The target is barrier-to-autointegration factor.

Target sequence: MTTSQKHQDFVAEPIGDKSLGTLVGIGDVLGRKLEDKGFDKAYVVLGQFLVLKDLFREWLKDTCGANAKQSRDCYGCLKEWCDAFL

Starting nanobody, numbered sequentially along the chain: EVQLVESGGRLVRTGGSLRLSCAASGYEGDYFVDGWFRQAPGKEREVVAAISSTGSPSWYADSVKGRFTISRDNAKNTVYLQMNSLKPEDTAVYYCARLVIRLRGGYISKAYMYWGQGTQVTVSS

Co-folded model of the target and the binder:
């Protein structure tokens, strides 16, 4: 997997109450769709990842319309973060 | 500490309905996500439904969409799984789980999954 600067920046710090825009693969369009449904912080999306694991990408597609690259990138940064900090 | 106690699992016929309950007690943190999982014999545990503490839309695995409904009664601190149009493939031990997240100073200080003991659902032909 090609690691982007956004990916490297995300996994370098502990997650807290950071915005959705810090998640890799989540731009303004997907972020707004998530916010409209009450998923308004990175840690809220992390909660979905921790519960759903391998089905997180399906949840992201169902919830905000993420395509395959976007959902893979978001999954990847959350998984790497969890492996490093949890 | 969170404790989760499931109830309601039993033998039902194909096409039948069943409601599972999960009573939660103890410490809850700042944010939580509740889920129902199931484990059929010889298979890995899989999530079937999830619901967050913030009232976000529920999520369902494809295999149960349109048949199962997760809901929460905050006054009773209880999570439910309404299962309709049951099939033999739904036979499994069903577990409720609560993922708890606690923040301190804007950072996650706890992220932990609590599990219930499980309740057996058997769907006969």
């Amino acid at each position: 997997m090609t690691t982007s600067q956004k990916h490297q920046d995300f996994v370098a710090e502990p997650i807290g109450d950071k915005s959705l825009g810090t998640l890799v693969g989540i731009g303004d369009v997907l972020g707004r769709k998530l916010e409209d449904k009450g998923f308004d912080k990175a840690y809220v999306v992390l909660g979905q990842f921790l519960v759903l694991k391998d089905l997180f990408r399906e949840w992201l597609k169902d919830t905000c319309g993420a395509n395959a690259k976007q959902s893979r990138d978001c999954y990847g940064c959350l998984k790497e973060w969890c492996d490093a900090f949890l | 500490e969170v404790q989760l106690v499931e109830s309601g699992g039993r033998l039902v016929r194909t096409g039948g309905s069943l409601r599972l309950s999960c009573a939660a007690s103890g410490y809850e943190g700042d944010y939580f996500v509740d889920g129902w999982f199931r484990q059929a014999p010889g298979k890995e545990r899989e999530v079937v439904a999830a619901i967050s503490s913030t009232g976000s839309p529920s999520w369902y695995a494809d295999s149960v969409k349109g048949r199962f409904t997760i809901s929460r009664d905050n006054a009773k601190n209880t999570v439910y799984l309404q299962m309709n149009s049951l099939k033999p493939e739904d036979t499994a031990v069903y577990y409720c789980a609560r993922l708890v997240i606690r923040l301190r100073g804007g950072y996650i200080s706890k992220a932990y999954m609590y599990w219930g003991q499980g309740t057996q659902v058997t769907v006969s032909s």

All structures and binding outcomes here are predicted rather than measured.

The first variant is T54→G/M113→Y, and versus the starting design, our initial reference, it is predicted to be a far weaker binder. In the reference, T54 in CDR2 only grazes target G38, while M113 in CDR3 rests on target V51. The variant cannot be placed on the target with confidence, so there are no new contacts to read. A rigid ring may fit poorly where methionine can bend, although the glycine could also contribute.

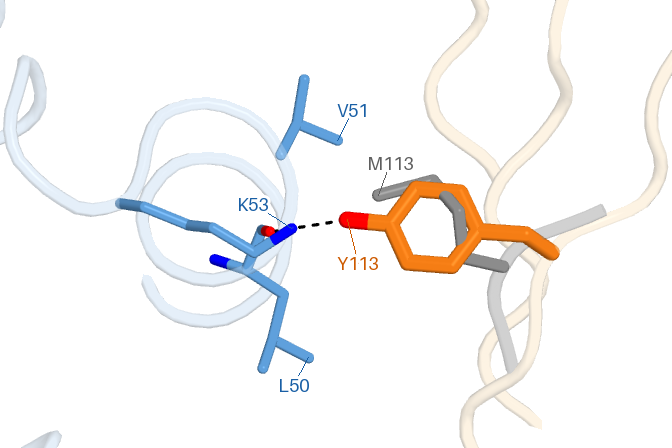
M113→Y near target L50, V51 and K53, with the old side chain gray, the new one orange and target residues blue. In every panel, a dashed line is a polar contact in that particular model; the text goes by what most predictions agree on, which may be fewer bonds.

S56→D/P57→G, in CDR2, makes predicted binding little different. S56 lies against target F39 and hydrogen bonds to the backbone of target K37. The aspartate keeps a link to K37 through its own backbone but gives up the F39 packing, and glycine loses the proline's contact with K37. This stretch of loop seems to tolerate some loss of packing. The starting design remains the reference.

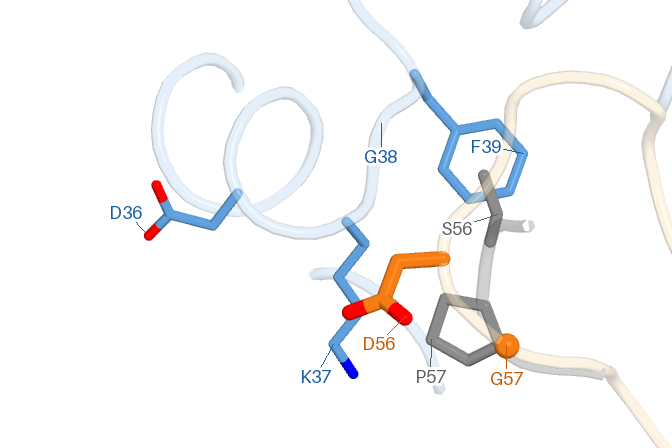
S56→D/P57→G beside target K37, G38 and F39.

As a result of S52→P/S56→G, also in CDR2, predicted affinity rises. S52 merely brushes target Q48, whereas proline sits against target F39. Glycine at 56 gives up the serine's hydrogen bond and packing, but the neighbouring binder P57 now reaches F39 too. Two proline rings around a phenylalanine plausibly make a better nonpolar patch, with glycine perhaps letting the loop adjust. Both changes enter the reference.

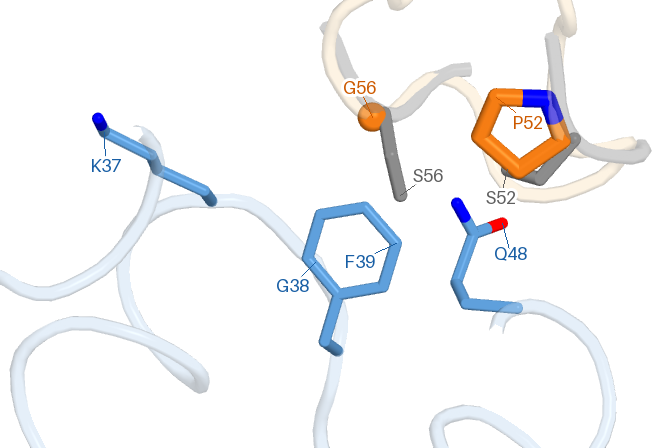
S52→P/S56→G with target K37, G38, F39 and Q48.

In the computation, G56→S/L99→T weakens binding. The restored serine only skims target K37, without recovering its original hydrogen bond. In CDR3, L99 spans target G47, L50 and V51, and the shorter, more polar threonine holds only L50. Thinner cover over that hydrophobic helix face is a likely cause, and new packing elsewhere, on target L46, L55 and W81, does not make up the difference. Neither change is kept.

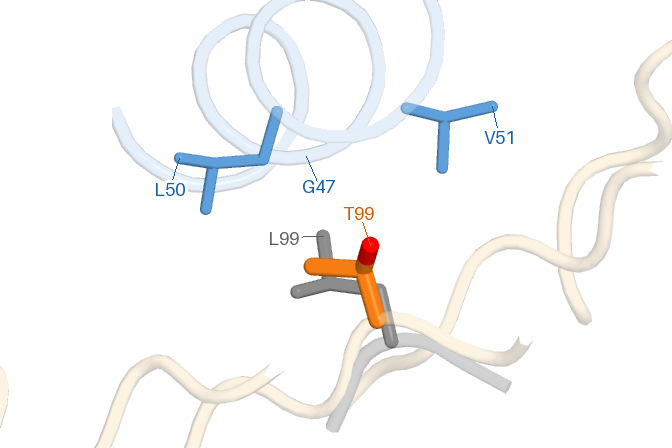
L99→T against target G47, L50 and V51.

Versus the reference, the CDR2 variant A50→I/P52→A is predicted to bind about equally well. Isoleucine turns a glancing contact with target L52 into real packing, while alanine loses the proline's hold on target F39. Elsewhere, binder Y31 and T54 gain hydrogen bonds, but binder I101 leaves target Y43 and binder I108 loses its backbone bond to target I15. Gains and losses appear to cancel, and the reference stands.

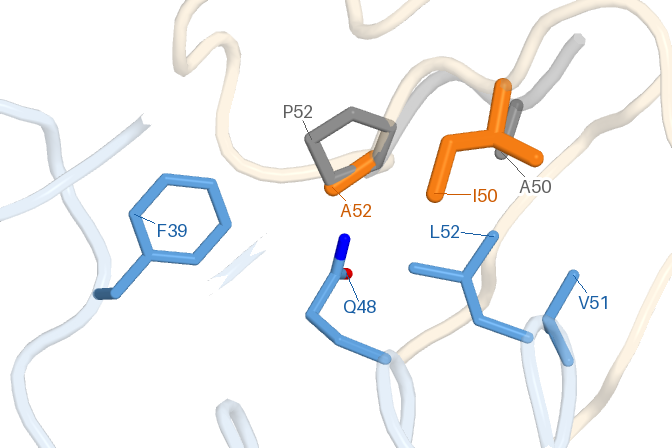
A50→I/P52→A among target F39, Q48, V51 and L52.

P52→F/I101→L makes modelled binding much weaker. The phenylalanine touches more than proline does, adding target Q48 to F39, but in CDR3 the leucine makes only faint contacts where isoleucine leans on target Y43. Binder V33 also comes off target G47, and binder F37 off target V51. The bulky ring may be propping the nanobody away from the helix, though this pair alone cannot separate the two effects. Both are dropped.

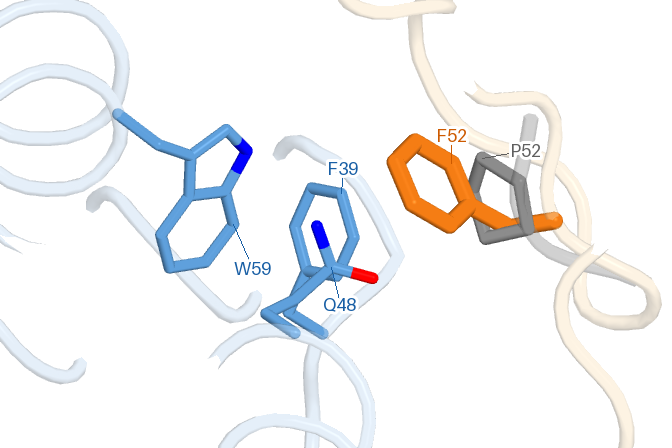
P52→F with target F39, Q48 and W59.

With L103→F/I108→V in CDR3, the design gains predicted affinity. Phenylalanine stays on target Y43, now pairing two aromatic rings, and lets go of target G16. Valine preserves the backbone hydrogen bond and packing with target I15 and, though smaller, also reaches target L46 and W81. The loop seems to reseat: binder Y107 spreads onto target I15 and G16, and binder I101 moves from target Y43 to L46, at the expense of a backbone bond to target D17 and packing on target L86. This variant becomes the reference.

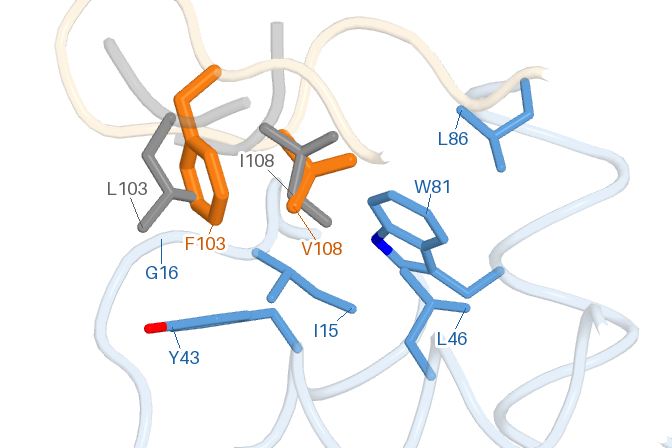
L103→F/I108→V with target I15, G16, Y43, L46 and W81.

The calculation for S109→T/K110→R leaves binding essentially unchanged. Both CDR3 positions hover by L86, the target's last residue, before and after, with threonine also brushing target F85. Binder V108 slips off target L46 at no evident cost. Conservative changes at the rim probably have little to act on, and these are not carried forward.

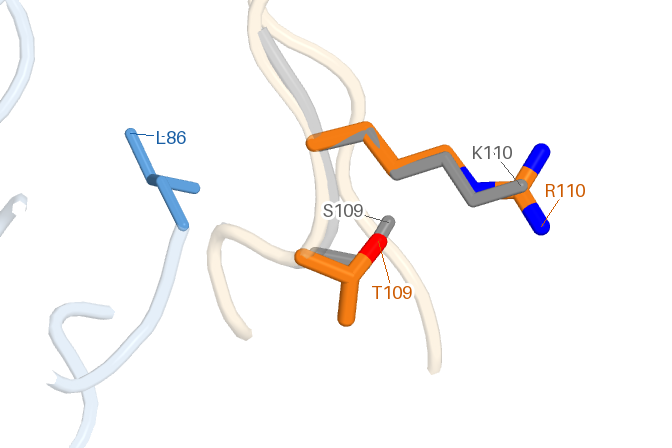
S109→T/K110→R beside target L86.

Compared with the reference, I101→T/A111→G is expected to be a much weaker binder. I101 supplies nonpolar contact with target L46, while A111 lies at the fringe of target L50 and L86. No reliable bound arrangement emerges for the variant, so any explanation is tentative: threonine brings a hydroxyl to a greasy surface, and glycine may loosen CDR3. The reference is unchanged.

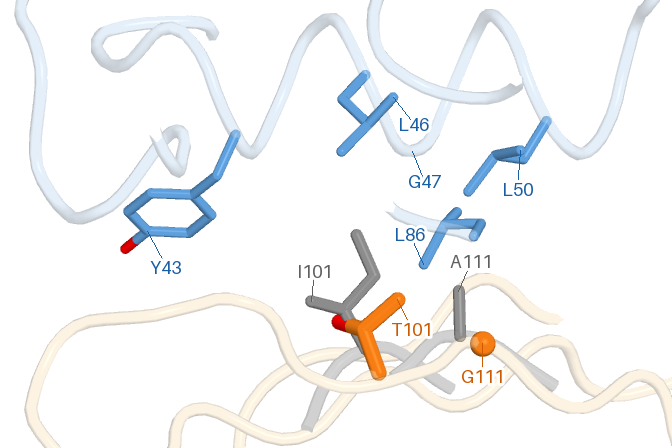
I101→T/A111→G with target Y43, L46, L50 and L86.

W59→F/F103→Y makes computed binding far weaker, which the contacts do little to explain. Phenylalanine in CDR2 meets the same target residues as the tryptophan, L52, L55 and the target's own W59, and tyrosine at 103 stays on target Y43. Binder Y107 withdraws from target I15 and G16, while binder A111 regains target L86. The smaller ring may fill its site less well, or the added hydroxyl may be awkward to accommodate. Neither is retained.

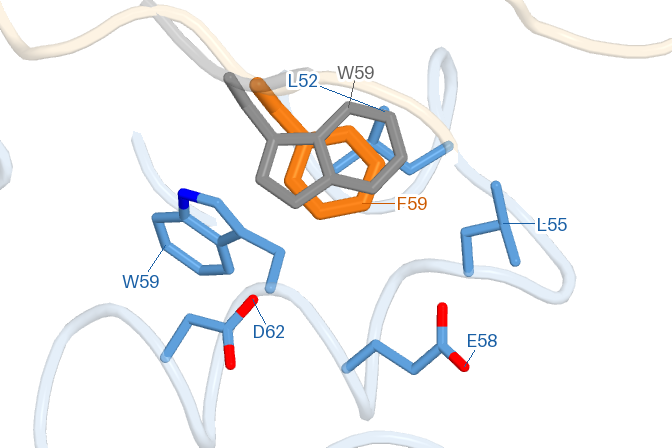
Binder W59→F against target L52, L55 and W59.

As a result of W59→S/G106→H, a great deal of predicted affinity is lost. Serine still touches target L52 and hydrogen bonds to target W59, but it cannot reproduce the indole's broad packing across target L52, L55 and W59. Histidine in CDR3, like the glycine it replaces, only skirts target I15 to D17, and binder Y107 loses target G16. Lost hydrophobic burial is the simplest reading, though the loop may also need its glycine. The reference holds.

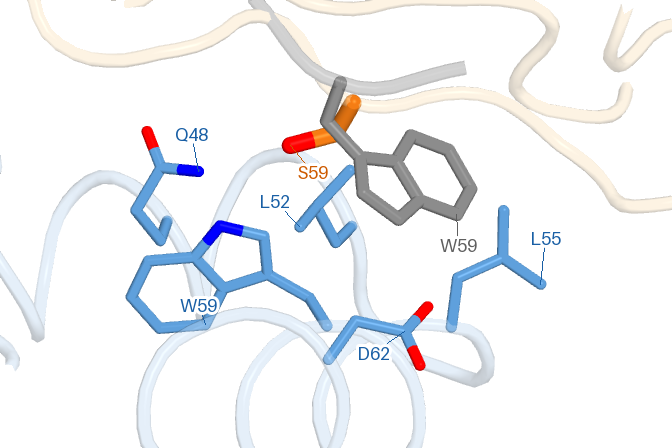
Binder W59→S with target Q48, L52, L55 and W59.

In the modelling, I101→G/F103→Y greatly weakens binding. In the reference, these CDR3 residues rest on target L46 and Y43, respectively, but the variant's position on the target is too uncertain to assign contacts. Glycine removes the nonpolar side chain at 101 altogether, which could leave target L46 uncovered. Tyrosine at 103 also appears in W59→F/F103→Y, so its hydroxyl may share the blame. The reference takes neither change.

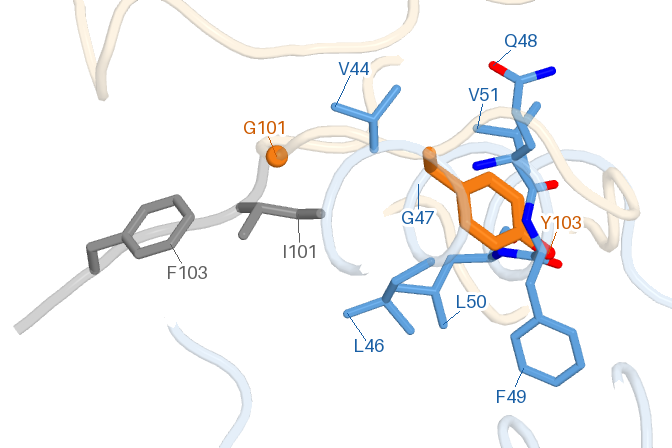
I101→G/F103→Y, with the variant laid onto the reference's pose, near target V44, L46, G47 and L50.

Next to the reference, Y31→V/T54→Q is expected to be the weaker binder. Y31 in CDR1 lies across target Y43 and V44, whereas valine finds no lasting contact, and glutamine loses even the threonine's light touch on target G38. Binder V33 and I101 also part from target G47 and L46, respectively. The tyrosine's reach probably helps seat the nanobody on this helix. The pair is set aside.

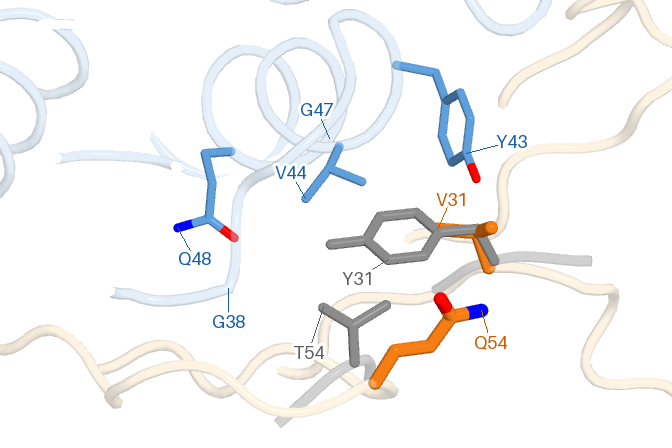
Y31→V/T54→Q near target G38, Y43 and V44.

P57→A/I101→L makes predicted binding stronger. Alanine gives up target F39 but stays on target K37 and adds a backbone hydrogen bond to it, possibly using the amide hydrogen that proline lacks. Leucine covers both target Y43 and L46, where isoleucine covers only L46. Either change or both may help, and both join the reference. Since leucine fits here, the earlier loss with P52→F/I101→L more likely stems from the phenylalanine, although CDR3 has changed in between.

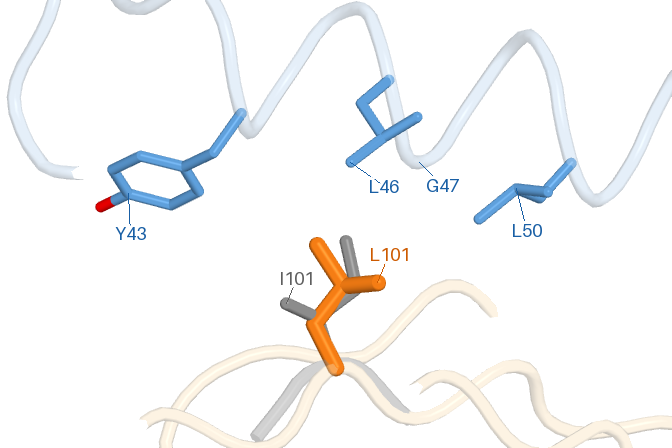
I101→L with target Y43, L46, G47 and L50.

As a result of W59→K/G106→F, much predicted affinity is lost. In the reference, the tryptophan adds a hydrogen bond with target D62 to its nonpolar packing. Lysine forms salt bridges with target E58 and D62 and still touches target L52 and W59, and a close approach between binder D62 and target D62 disappears. Yet the lysine misses target L55, and binder V47 and A57 lose packing on target L52 and K37. Phenylalanine at 106 stays as peripheral as glycine. Charge pairing seems a poor substitute for the indole, though losing G106 again clouds the comparison. Neither change is adopted.

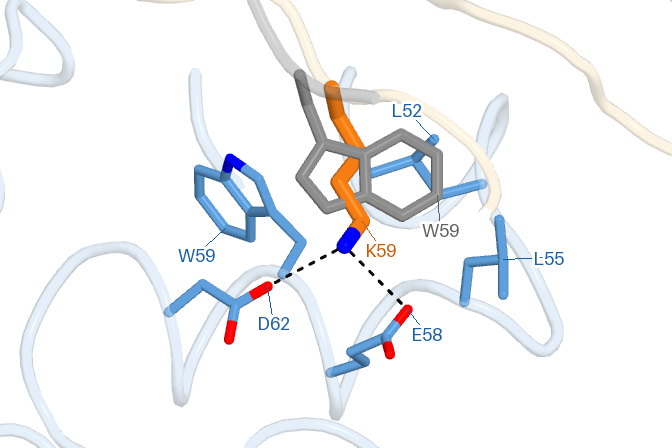
Binder W59→K with target L52, L55, E58, W59 and D62.

In the calculation, L99→N/L101→A sharply weakens binding. Asparagine keeps target L50 but loses V51, and alanine no longer reaches target Y43 or L46. Together the changes strip much of CDR3's nonpolar bulk from the helix, echoing the variants that put threonine at either position or glycine at 101. The reference keeps both leucines.

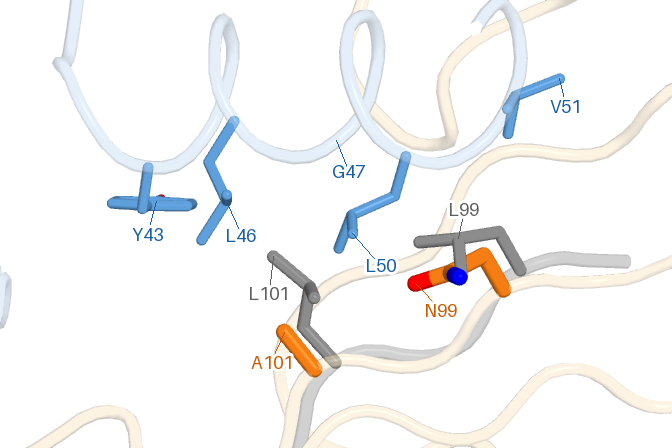
L99→N/L101→A facing target Y43, L46, L50 and V51.

Versus the reference, G56→W/Y107→M is predicted to be the weaker binder. Tryptophan settles on target K37, which glycine only grazes, but the adjacent binder A57 trades its backbone bond with K37 for packing on target F39. Methionine retains the tyrosine's contacts with target P14 and I15 and loses G16. The cost could lie in a disturbed CDR2 turn, in the loss of a flat ring over the target loop, or in both. The reference stays.

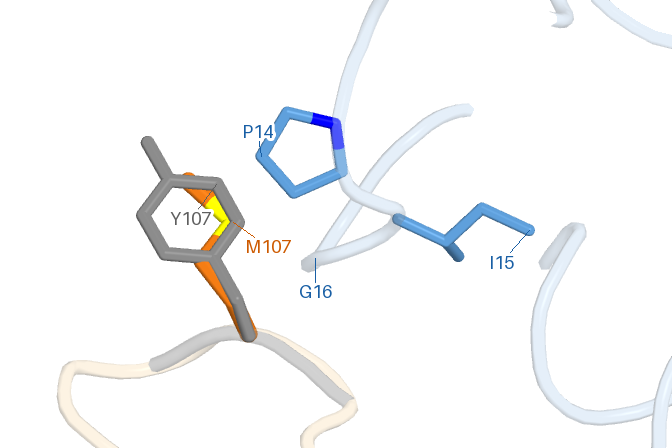
Y107→M over target P14, I15 and G16.

T54→G/M113→K leaves predicted binding about the same. Position 54 has no steady contact with either residue in place, and lysine only brushes target L50 and V51, so the methionine's packing on V51 appears dispensable. Tolerance of T54→G here points to the tyrosine as the likelier problem in T54→G/M113→Y, albeit on a different background. These changes are not taken up.

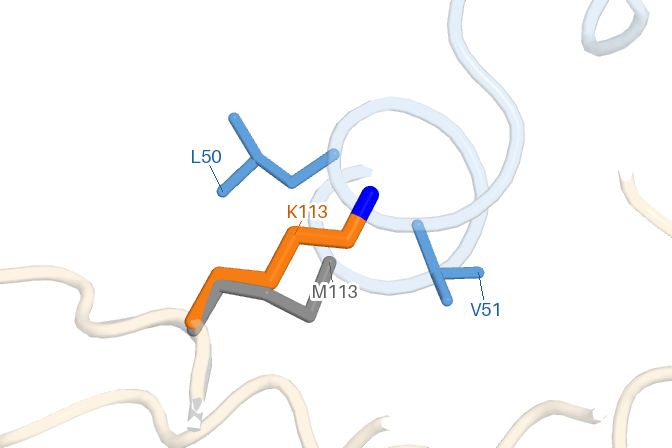
M113→K beside target L50 and V51.

The best design overall carries S52→P/S56→G/P57→A/I101→L/L103→F/I108→V. It is predicted to bind far better than the starting nanobody, with a confidently modelled interface.

Final sequence: EVQLVESGGRLVRTGGSLRLSCAASGYEGDYFVDGWFRQAPGKEREVVAAIPSTGGASWYADSVKGRFTISRDNAKNTVYLQMNSLKPEDTAVYYCARLVLRFRGGYVSKAYMYWGQGTQVTVSS

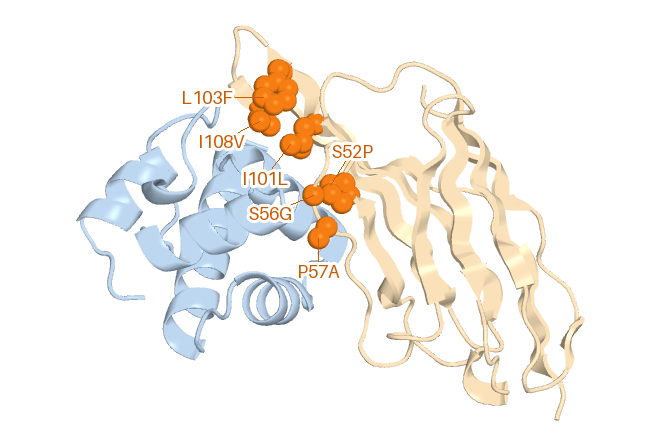
The whole final complex, with the target pale blue, the binder pale orange and side chains that differ from the start as orange spheres.

The predictions favor a binder that covers the target's hydrophobic helical surface, from Y43 to W59, with well-fitted nonpolar side chains. On the binder, that means tyrosine at 31, leucines at 99 and 101, phenylalanine at 103 and tryptophan at 59, supported by V33 and framework residues F37 and V47. Every variant replacing that tryptophan fares far worse, although each also carries a second change.

Around this core, the models favor backbone hydrogen bonds from compact residues: binder A57 to target K37, and binder V108 to target I15. Binder P52 covers target F39, binder Y107 lies along target P14 to G16, and binder K65 pairs with target D62. Binder positions 54, 109 and 110 appear more permissive. The changes to avoid, all inferred from paired substitutions, are smaller or more polar residues at binder 31, 59, 99 and 101, bulky rings at 52, 56, 106 and 113, and tyrosine at 103. New hydrogen bonds or salt bridges do not appear to repay the loss of hydrophobic packing in the core.